Student: The site on this bacterial DUF669 domain-containing protein mixes charged side chains, exposed backbone and nonpolar patches. How can a binder cover the greasy parts while replacing the hydrogen bonds that polar groups make with water?

The target is: MAFNFRELNLSGVDISSAPQILQPGRYVVTITDAFIKQTRNGGSAVELSLTDVKGQGTLRAWINVNVPASQTATRIGREQLKALLIHGGHPTPDNPSDIASLKGLKVGASVQKDTYTMDGEERTGSKLKGFFDPSEIDPDTPKKPSPGTGMTESVDKDDSADEAIPF

The starting minibinder is: QFDFDFYFFSSSQDVNNYYYYYYEFKDYVSDNQEVLDEIDKIDEKVEKLLSEGKEDSEELRALYQRFFRIMRRELRRRQ

The predicted pose of the binder on its target:
């Protein structure tokens, strides 16, 4: 049956808005998308879409899990991915095996201010600093002591209070 | 293939974003030794600071900013 456009009544219907980019702060996010991208020269990165559970916005992030020219960068990326898996409650954080298993994980995400210059003007953006145990800011999540929480100690001490110095 | 939308909207000046673009950009400017020299000097300093555990330092952030400034400059030159 064809819709009768003359009967349409939009009073009381809110307008939709474009998703906002997450501003600096700490959030409980859901991983709404995750996939692997091969980089040039043989590297690999995980691309993530992070969506705030309270609807405050989204953020895309890349985590390099193999950087052929840099063992240090590879270690850092793998530590970040491990923090996501541990704090997100993944059942096999040492071997996630299937990239799709990251989707739906609920994790704390620290977002920092990111300043850059475009066309001679300073712009302000957001960047992912790291992941943490969501129980730190979500009272409905059981709190437990976690090495990852201790490993992300700098989440509060080095972030948005000094907006001129993001990572 | 560069992702300009990711670079401009969710810009991140950290190790993950830097190395994601570093290799793509290095290949993109492979015909320009002056630019290759510029970014090689930056990467040398980045690797030193990372190996010293200074991944949160202001000096490293400034190096990332310089890299992305060079990348943005060269992308505009080649349009």
């Amino acid at each position: 049956m064809a819709f009768n456009f003359r009967e349409l009544n939009l009073s009381g219907v809110d307008i939709s808005s474009a998703p906002q980019i997450l501003q600096p702060g700490r959030y409980v996010v859901t991983i709404t998308d995750a996939f692997i991208k091969q980089t040039r020269n043989g590297g690999s990165a995980v691309e993530l879409s992070l969506t705030d559970v309270k609807g405050q916005g989204t953020l895309r992030a890349w985590i390099n899990v193999n950087v052929p020219a840099s063992q240090t960068a590879t270690r850092i990326g793998r530590e970040q991915l491990k923090a996501l898996l541990i704090h997100g409650g993944h059942p096999t954080p040492d071997n996630p095996s299937d990239i799709a298993s990251l989707k739906g994980l609920k994790v704390g995400a620290s977002v920092q201010k990111d300043t850059y210059t475009m066309d001679g003007e300073e712009r302000t953006g957001s960047k992912l600093k790291g992941f943490f145990d969501p129980s730190e800011i979500d009272p409905d999540t059981p709190k437990k002591p976690s090495p990852g929480t201790g490993m992300t100690e700098s989440v509060d001490k080095d972030d948005s209070a000094d907006e001129a110095i993001p990572f | 293939q560069f992702d300009f939308d990711f670079y401009f909207f969710s810009s991140s000046q950290d190790v993950n974003n830097y190395y994601y673009y570093y290799y793509e950009f290095k290949d993109y400017v492979s015909d320009n030794q002056e630019v290759l020299d510029e970014i090689d000097k930056i990467d040398e300093k980045v690797e030193k600071l990372l190996s010293e555990g200074k991944e949160d330092s202001e000096e490293l952030r400034a190096l990332y900013q310089r890299f992305f400034r060079i990348m943005r400059r060269e992308l505009r030159r080649r349009q």

Tutor: All structures and binding outcomes here are computed predictions, not measurements. The starting binder has no reliable placement on the target.

Student: Is the binder mutant with F9Y, Y23E and E24D a weaker or stronger partner?

Tutor: Stronger, the prediction says, and it becomes the current lead. A defined complex appears, with loop residue Y9 against target I21. On binder helix 1, E23 meets target T39 and D24 forms a salt bridge with target K37. Acids plausibly suit this basic patch, though no swap is tested alone.

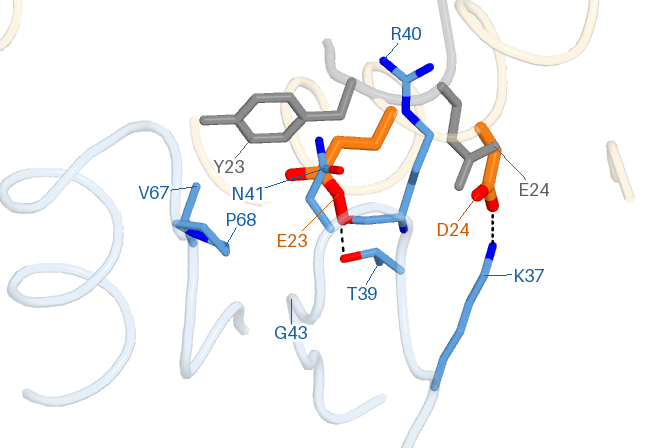
Y23E and E24D near target K37, T39 and R40, with old side chains gray, new ones orange and target residues blue. Throughout, dashed lines are the polar contacts of just the one model drawn; the discussion ignores those that don't recur across predictions.

Student: Is L50Y with R72W likely to strengthen binding?

Tutor: No, it is predicted to weaken it greatly. In the lead, L50 on helix 2 rests on target T72, and R72 on helix 3 on target M118. The mutant has no dependable placement, perhaps because the rings are too bulky.

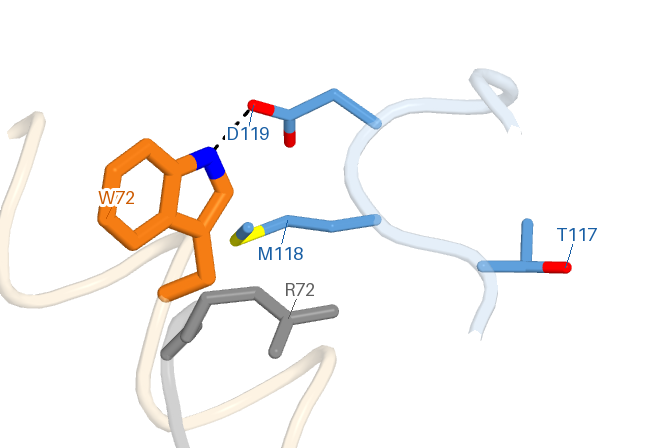
R72W near target T117, M118 and D119.

Student: Does S10L with S11A bind more tightly or more loosely than the lead?

Tutor: Neither; predicted binding is about the same, so the lead stays. These loop serines only graze the target, around its S126, and their replacements make no lasting contact. Losing binder F6's packing on target W62 and binder Q65's on target Y116 seems to cost little overall.

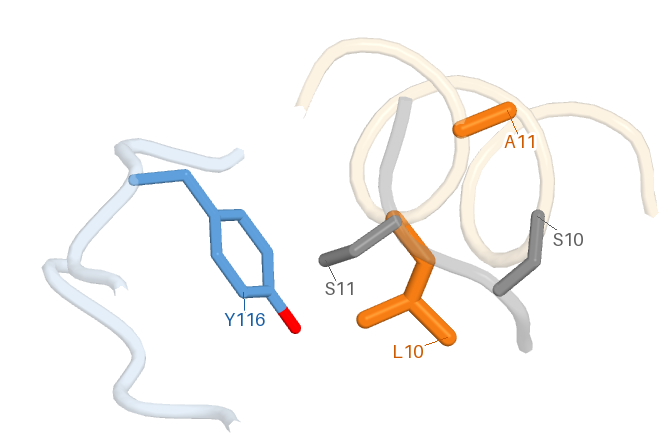
S10L and S11A near target Y116, with the old binder overlaid on the new pose.

Student: True or false: Y19I with E47F makes a weaker binder.

Tutor: True, as modelled. Y19 on helix 1 lies across target V67, S70 and A73, while E47 on helix 2 skims target A69. The mutant's placement is uncertain; isoleucine may not cover what the ring does.

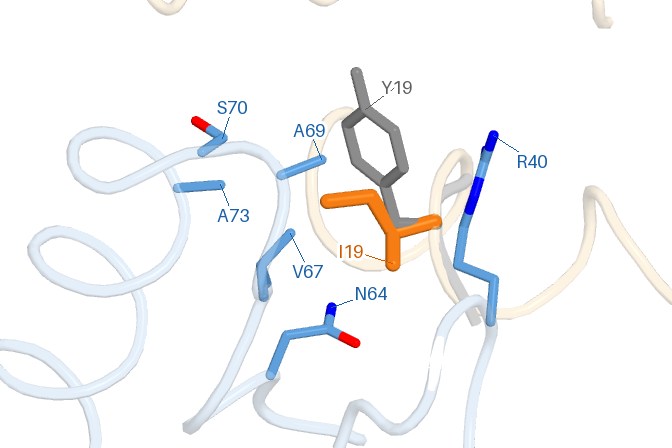
Y19I near target V67, S70 and A73.

Student: What is your best estimate for L50N with R61Q?

Tutor: They weaken binding, by this prediction, and leave no reliable complex. In the lead, L50 touches target T72, and R61 on helix 3 pairs with target D114 and hydrogen-bonds to target T115, though it sits near the target's positive K127. Either swap could be responsible.

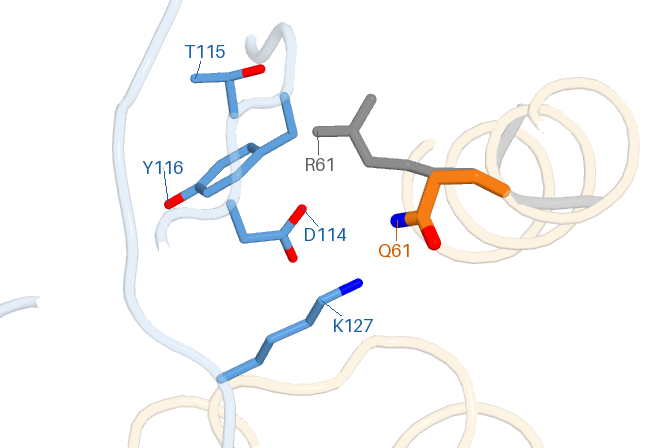
R61Q near target D114, T115 and K127, with the mutant overlaid on the earlier pose.

Student: Do Y7E and K26I make a weaker or stronger partner?

Tutor: Stronger, it appears from the model, and both are kept. Loop position 7 has no lasting contact either way. On helix 1, I26 packs against target N41, where lysine finds no steady partner. Packing on target W62 also passes from binder F6 to F8, so some gain may be indirect.

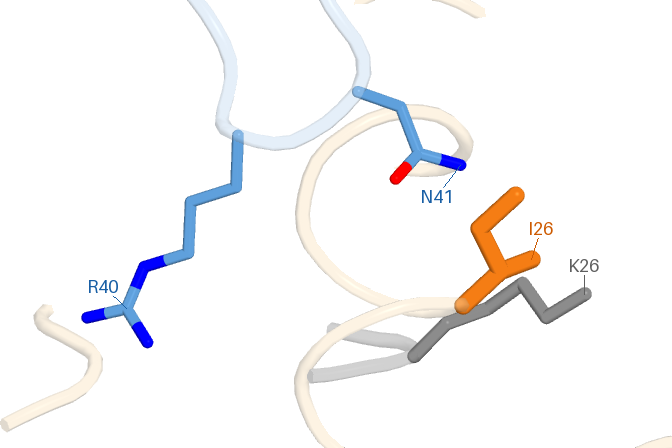
K26I near target R40 and N41.

Student: Is S11P likely to strengthen binding?

Tutor: Yes, that is the prediction, and it joins the lead. Proline only brushes target D114, and serine's contacts are faint too. Binder Y20 gains packing on target T39, while binder F8 loses its packing and binder R61 its salt bridge. The contacts don't explain the gain; proline may stiffen the loop in a useful shape.

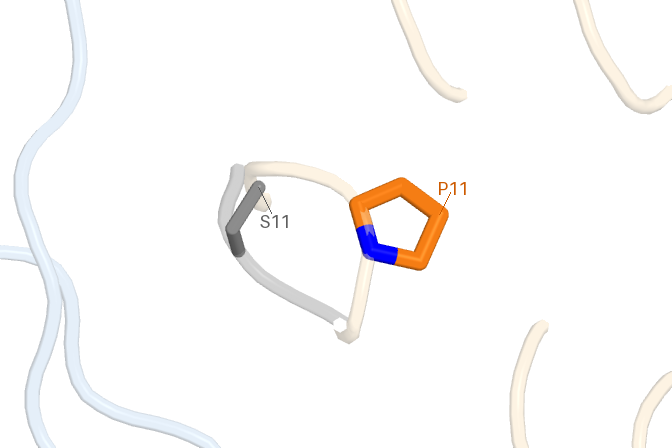
S11P, with the old binder overlaid on the new pose and no target residue close enough to draw.

Student: Does E47D with Q65R bind more tightly or more loosely?

Tutor: More loosely, as computed. The lead's E47 hydrogen-bonds to target S70, which the shorter aspartate hardly reaches. On helix 3, Q65 bonds to the backbone of target T115 and lies against target Y116; arginine keeps neither interaction.

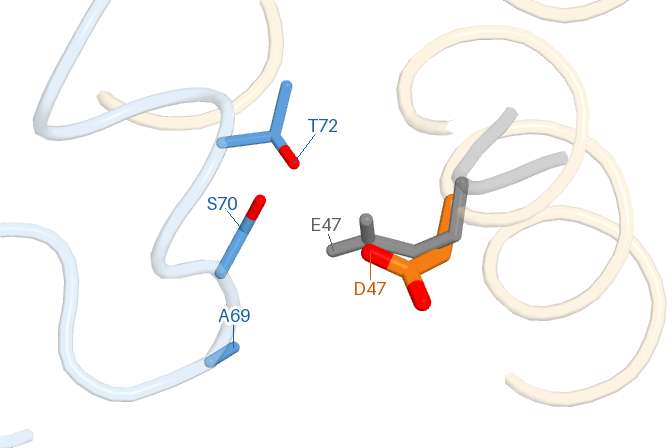
E47D near target A69, S70 and T72.

Student: True or false: I26A with E47Q weakens binding.

Tutor: True, by prediction. Alanine retains little of isoleucine's contact with target N41. Glutamine has glutamate's length but no charge, and bonds to the backbone of target A69 instead of to target S70. Either change may matter.

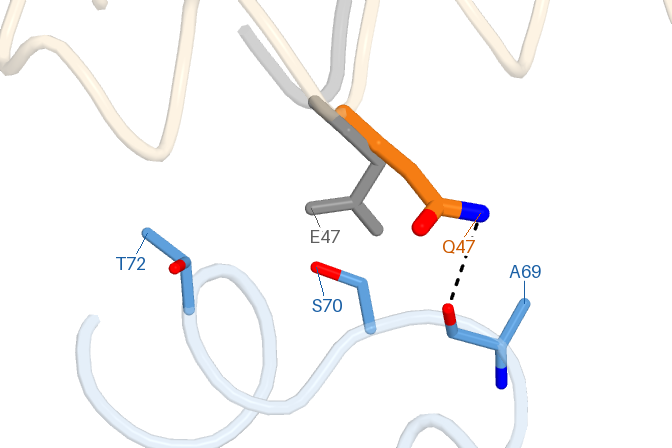
E47Q near target A69, S70 and T72.

Student: Do D5G and Y22L strengthen, weaken or preserve binding?

Tutor: They weaken it sharply, by the computed estimate. Loop position 5 has no steady contact before or after. Y22 on helix 1 rests on target A69, but leucine does not, and neighbouring binder E23 and D24 lose contacts too. The ring may help seat the helix, although glycine could also loosen the loop.

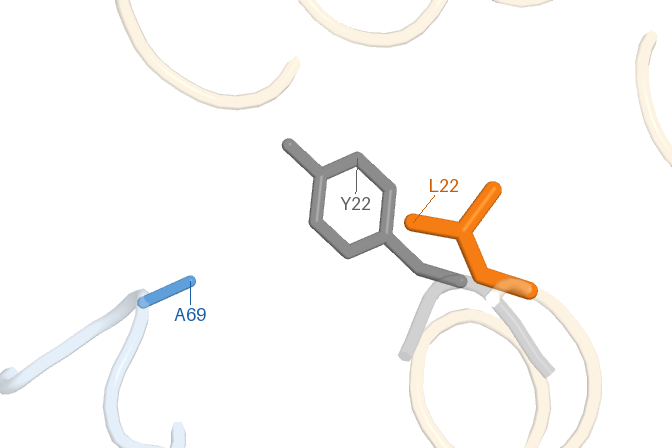
Y22L near target A69.

Student: Is the D14H mutant a weaker or stronger partner?

Tutor: Much weaker, the model suggests. Loop residue D14 merely grazes target K127, whereas histidine packs against it and bonds to the backbone of target L128. But binder Q13 loses packing on target D114 and Y116, and binder N16 loses its bond to the backbone of target N64. The new contacts seem to displace better ones, and losing negative charge beside a lysine may also hurt.

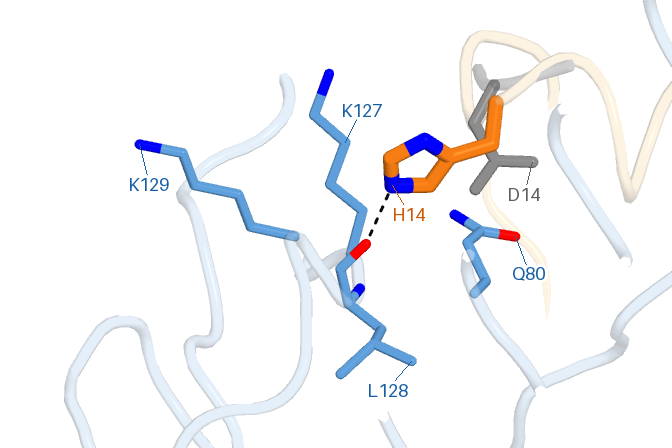
D14H near target K127, L128 and K129.

Student: Is V15Y with Y19R likely to strengthen binding?

Tutor: No, weaker binding is expected. In the lead, both helix 1 residues lie on target A73. The mutant sits differently, with Y15 at target V67, P166 and F167, and R19 at target T39 and W62. The new side chains apparently fit the earlier arrangement poorly.

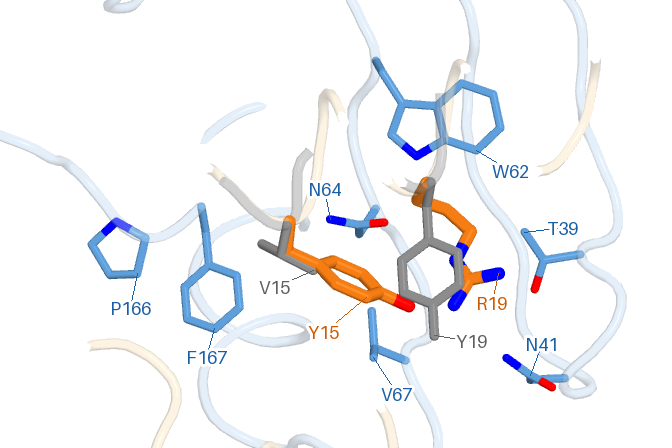
V15Y and Y19R near target T39, W62, V67 and F167, with the old binder overlaid on the new pose.

Student: Does Q13L with Y20L bind more tightly or more loosely?

Tutor: More tightly, as predicted, making this the current lead. L13 keeps glutamine's packing on target D114 and Y116, and its backbone still bonds to target D114 and K127. On helix 1, L20 keeps target K37 and W62 but gives up target T39 and A45. Leucines may suit these aromatic neighbours, though the contacts show no obvious gain.

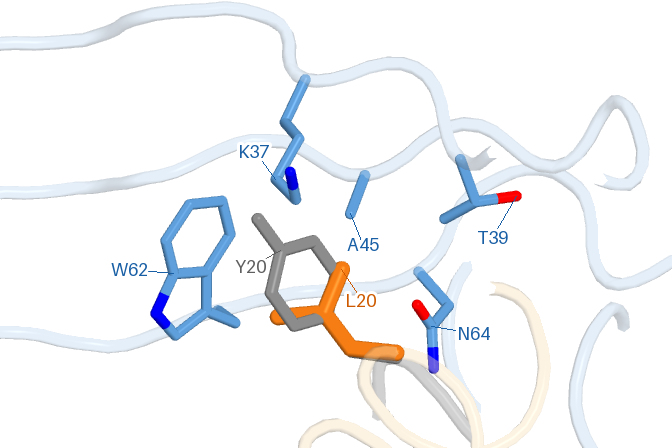
Y20L near target K37, T39, A45 and W62.

Student: True or false: D14E makes a weaker binder.

Tutor: True, and the predicted loss is large. Aspartate only skims target K127 and L128, yet an extra methylene leaves no trustworthy placement. Such light contacts don't explain that. Since histidine also fares badly, the loop may need aspartate's particular size and shape.

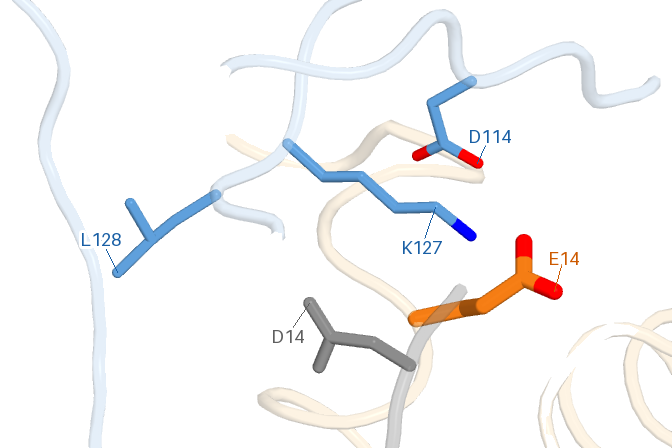
D14E near target D114, K127 and L128, with the mutant overlaid on the earlier pose.

Student: What is your estimate for N16I with E23V?

Tutor: Predicted binding weakens greatly, with no settled complex. N16 on helix 1 hydrogen-bonds to the backbone of target W62 and N64, and to the side chains of target N64 and Q80. Binder E23 bonds to the backbone of target A69. Nonpolar side chains cannot make these bonds, which probably explains the loss.

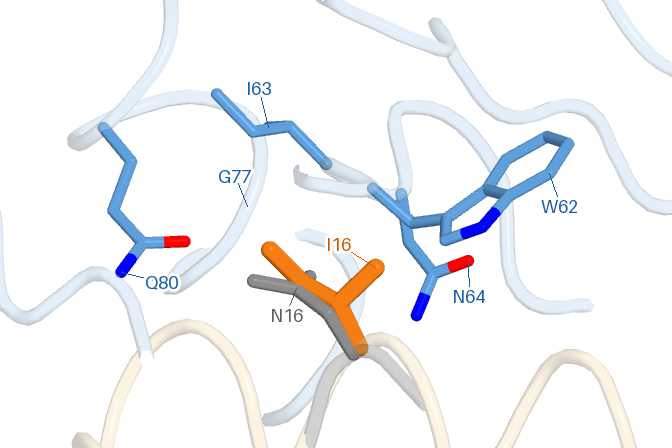
N16I near target W62, N64 and Q80, with the mutant overlaid on the earlier pose.

Student: Do R61L and R69D make a weaker or stronger partner?

Tutor: Stronger, according to the model, and both helix 3 swaps are kept. The lead's R61 bonds to the backbone of target T115 but no longer has its salt bridge; leucine just brushes target K127. D69 grazes target T117, where arginine has no lasting contact. Removing positive charge near target K127 might help, but the earlier R61Q mutant removes it too and fares worse, with another partner swap and lead.

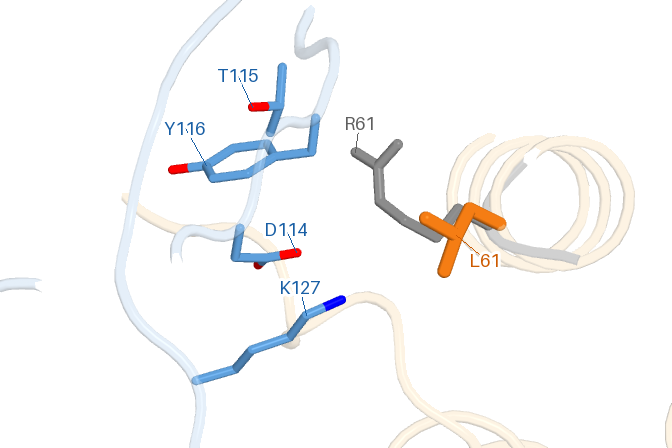
R61L near target D114, T115 and K127.

Student: Is S12N with V15Y likely to strengthen binding?

Tutor: No, it is predicted to weaken it severely. Loop residue N12 keeps serine's packing on target K127 and adds a bond to the backbone of target S126. Y15 trades target A73 for target I76 and Q80, while binder L50 loses target T72. Both mutants containing V15Y fare worse, suggesting the ring is too large, though neither isolates it.

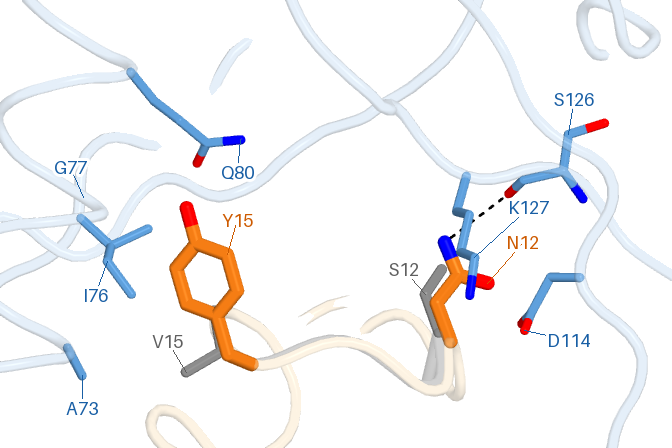
S12N and V15Y near target A73, I76, Q80, S126 and K127.

Student: Which design is best overall?

Tutor: The lead carrying Y7E, F9Y, S11P, Q13L, Y20L, Y23E, E24D, K26I, R61L and R69D. Its predicted binding is far better than the start's, with a confidently modelled interface.

Its sequence is: QFDFDFEFYSPSLDVNNYYLYYEDFIDYVSDNQEVLDEIDKIDEKVEKLLSEGKEDSEELLALYQRFFDIMRRELRRRQ

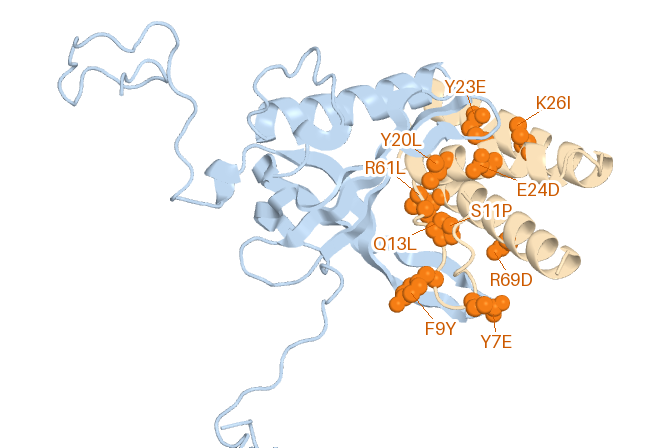
The final complex, with the target pale blue, the binder pale orange and side chains that differ from the start as orange spheres.

Student: What does this target want from a binder?

Tutor: The predictions favor an interface centred on binder helix 1, with asparagine at 16 bonding to the target's strand. Around it go a compact valine at 15, tyrosines at 19 and 22 over the target's V67 to A73 stretch, leucine at 20 on target W62, and isoleucine at 26 on target N41. Acids at 23, 24 and 27 face the target's K37 to N41 stretch.

In the binder's loop, they favor proline at 11, leucine at 13 and aspartate at 14. Binder E47 and L50 meet target S70 and T72, while binder Q65, R72 and R76 meet target T117, M118 and D119. They argue against enlarging binder positions 14 or 15, replacing those tyrosines or L50, and shortening or removing hydrogen-bonding side chains, although much of that evidence comes from combined swaps.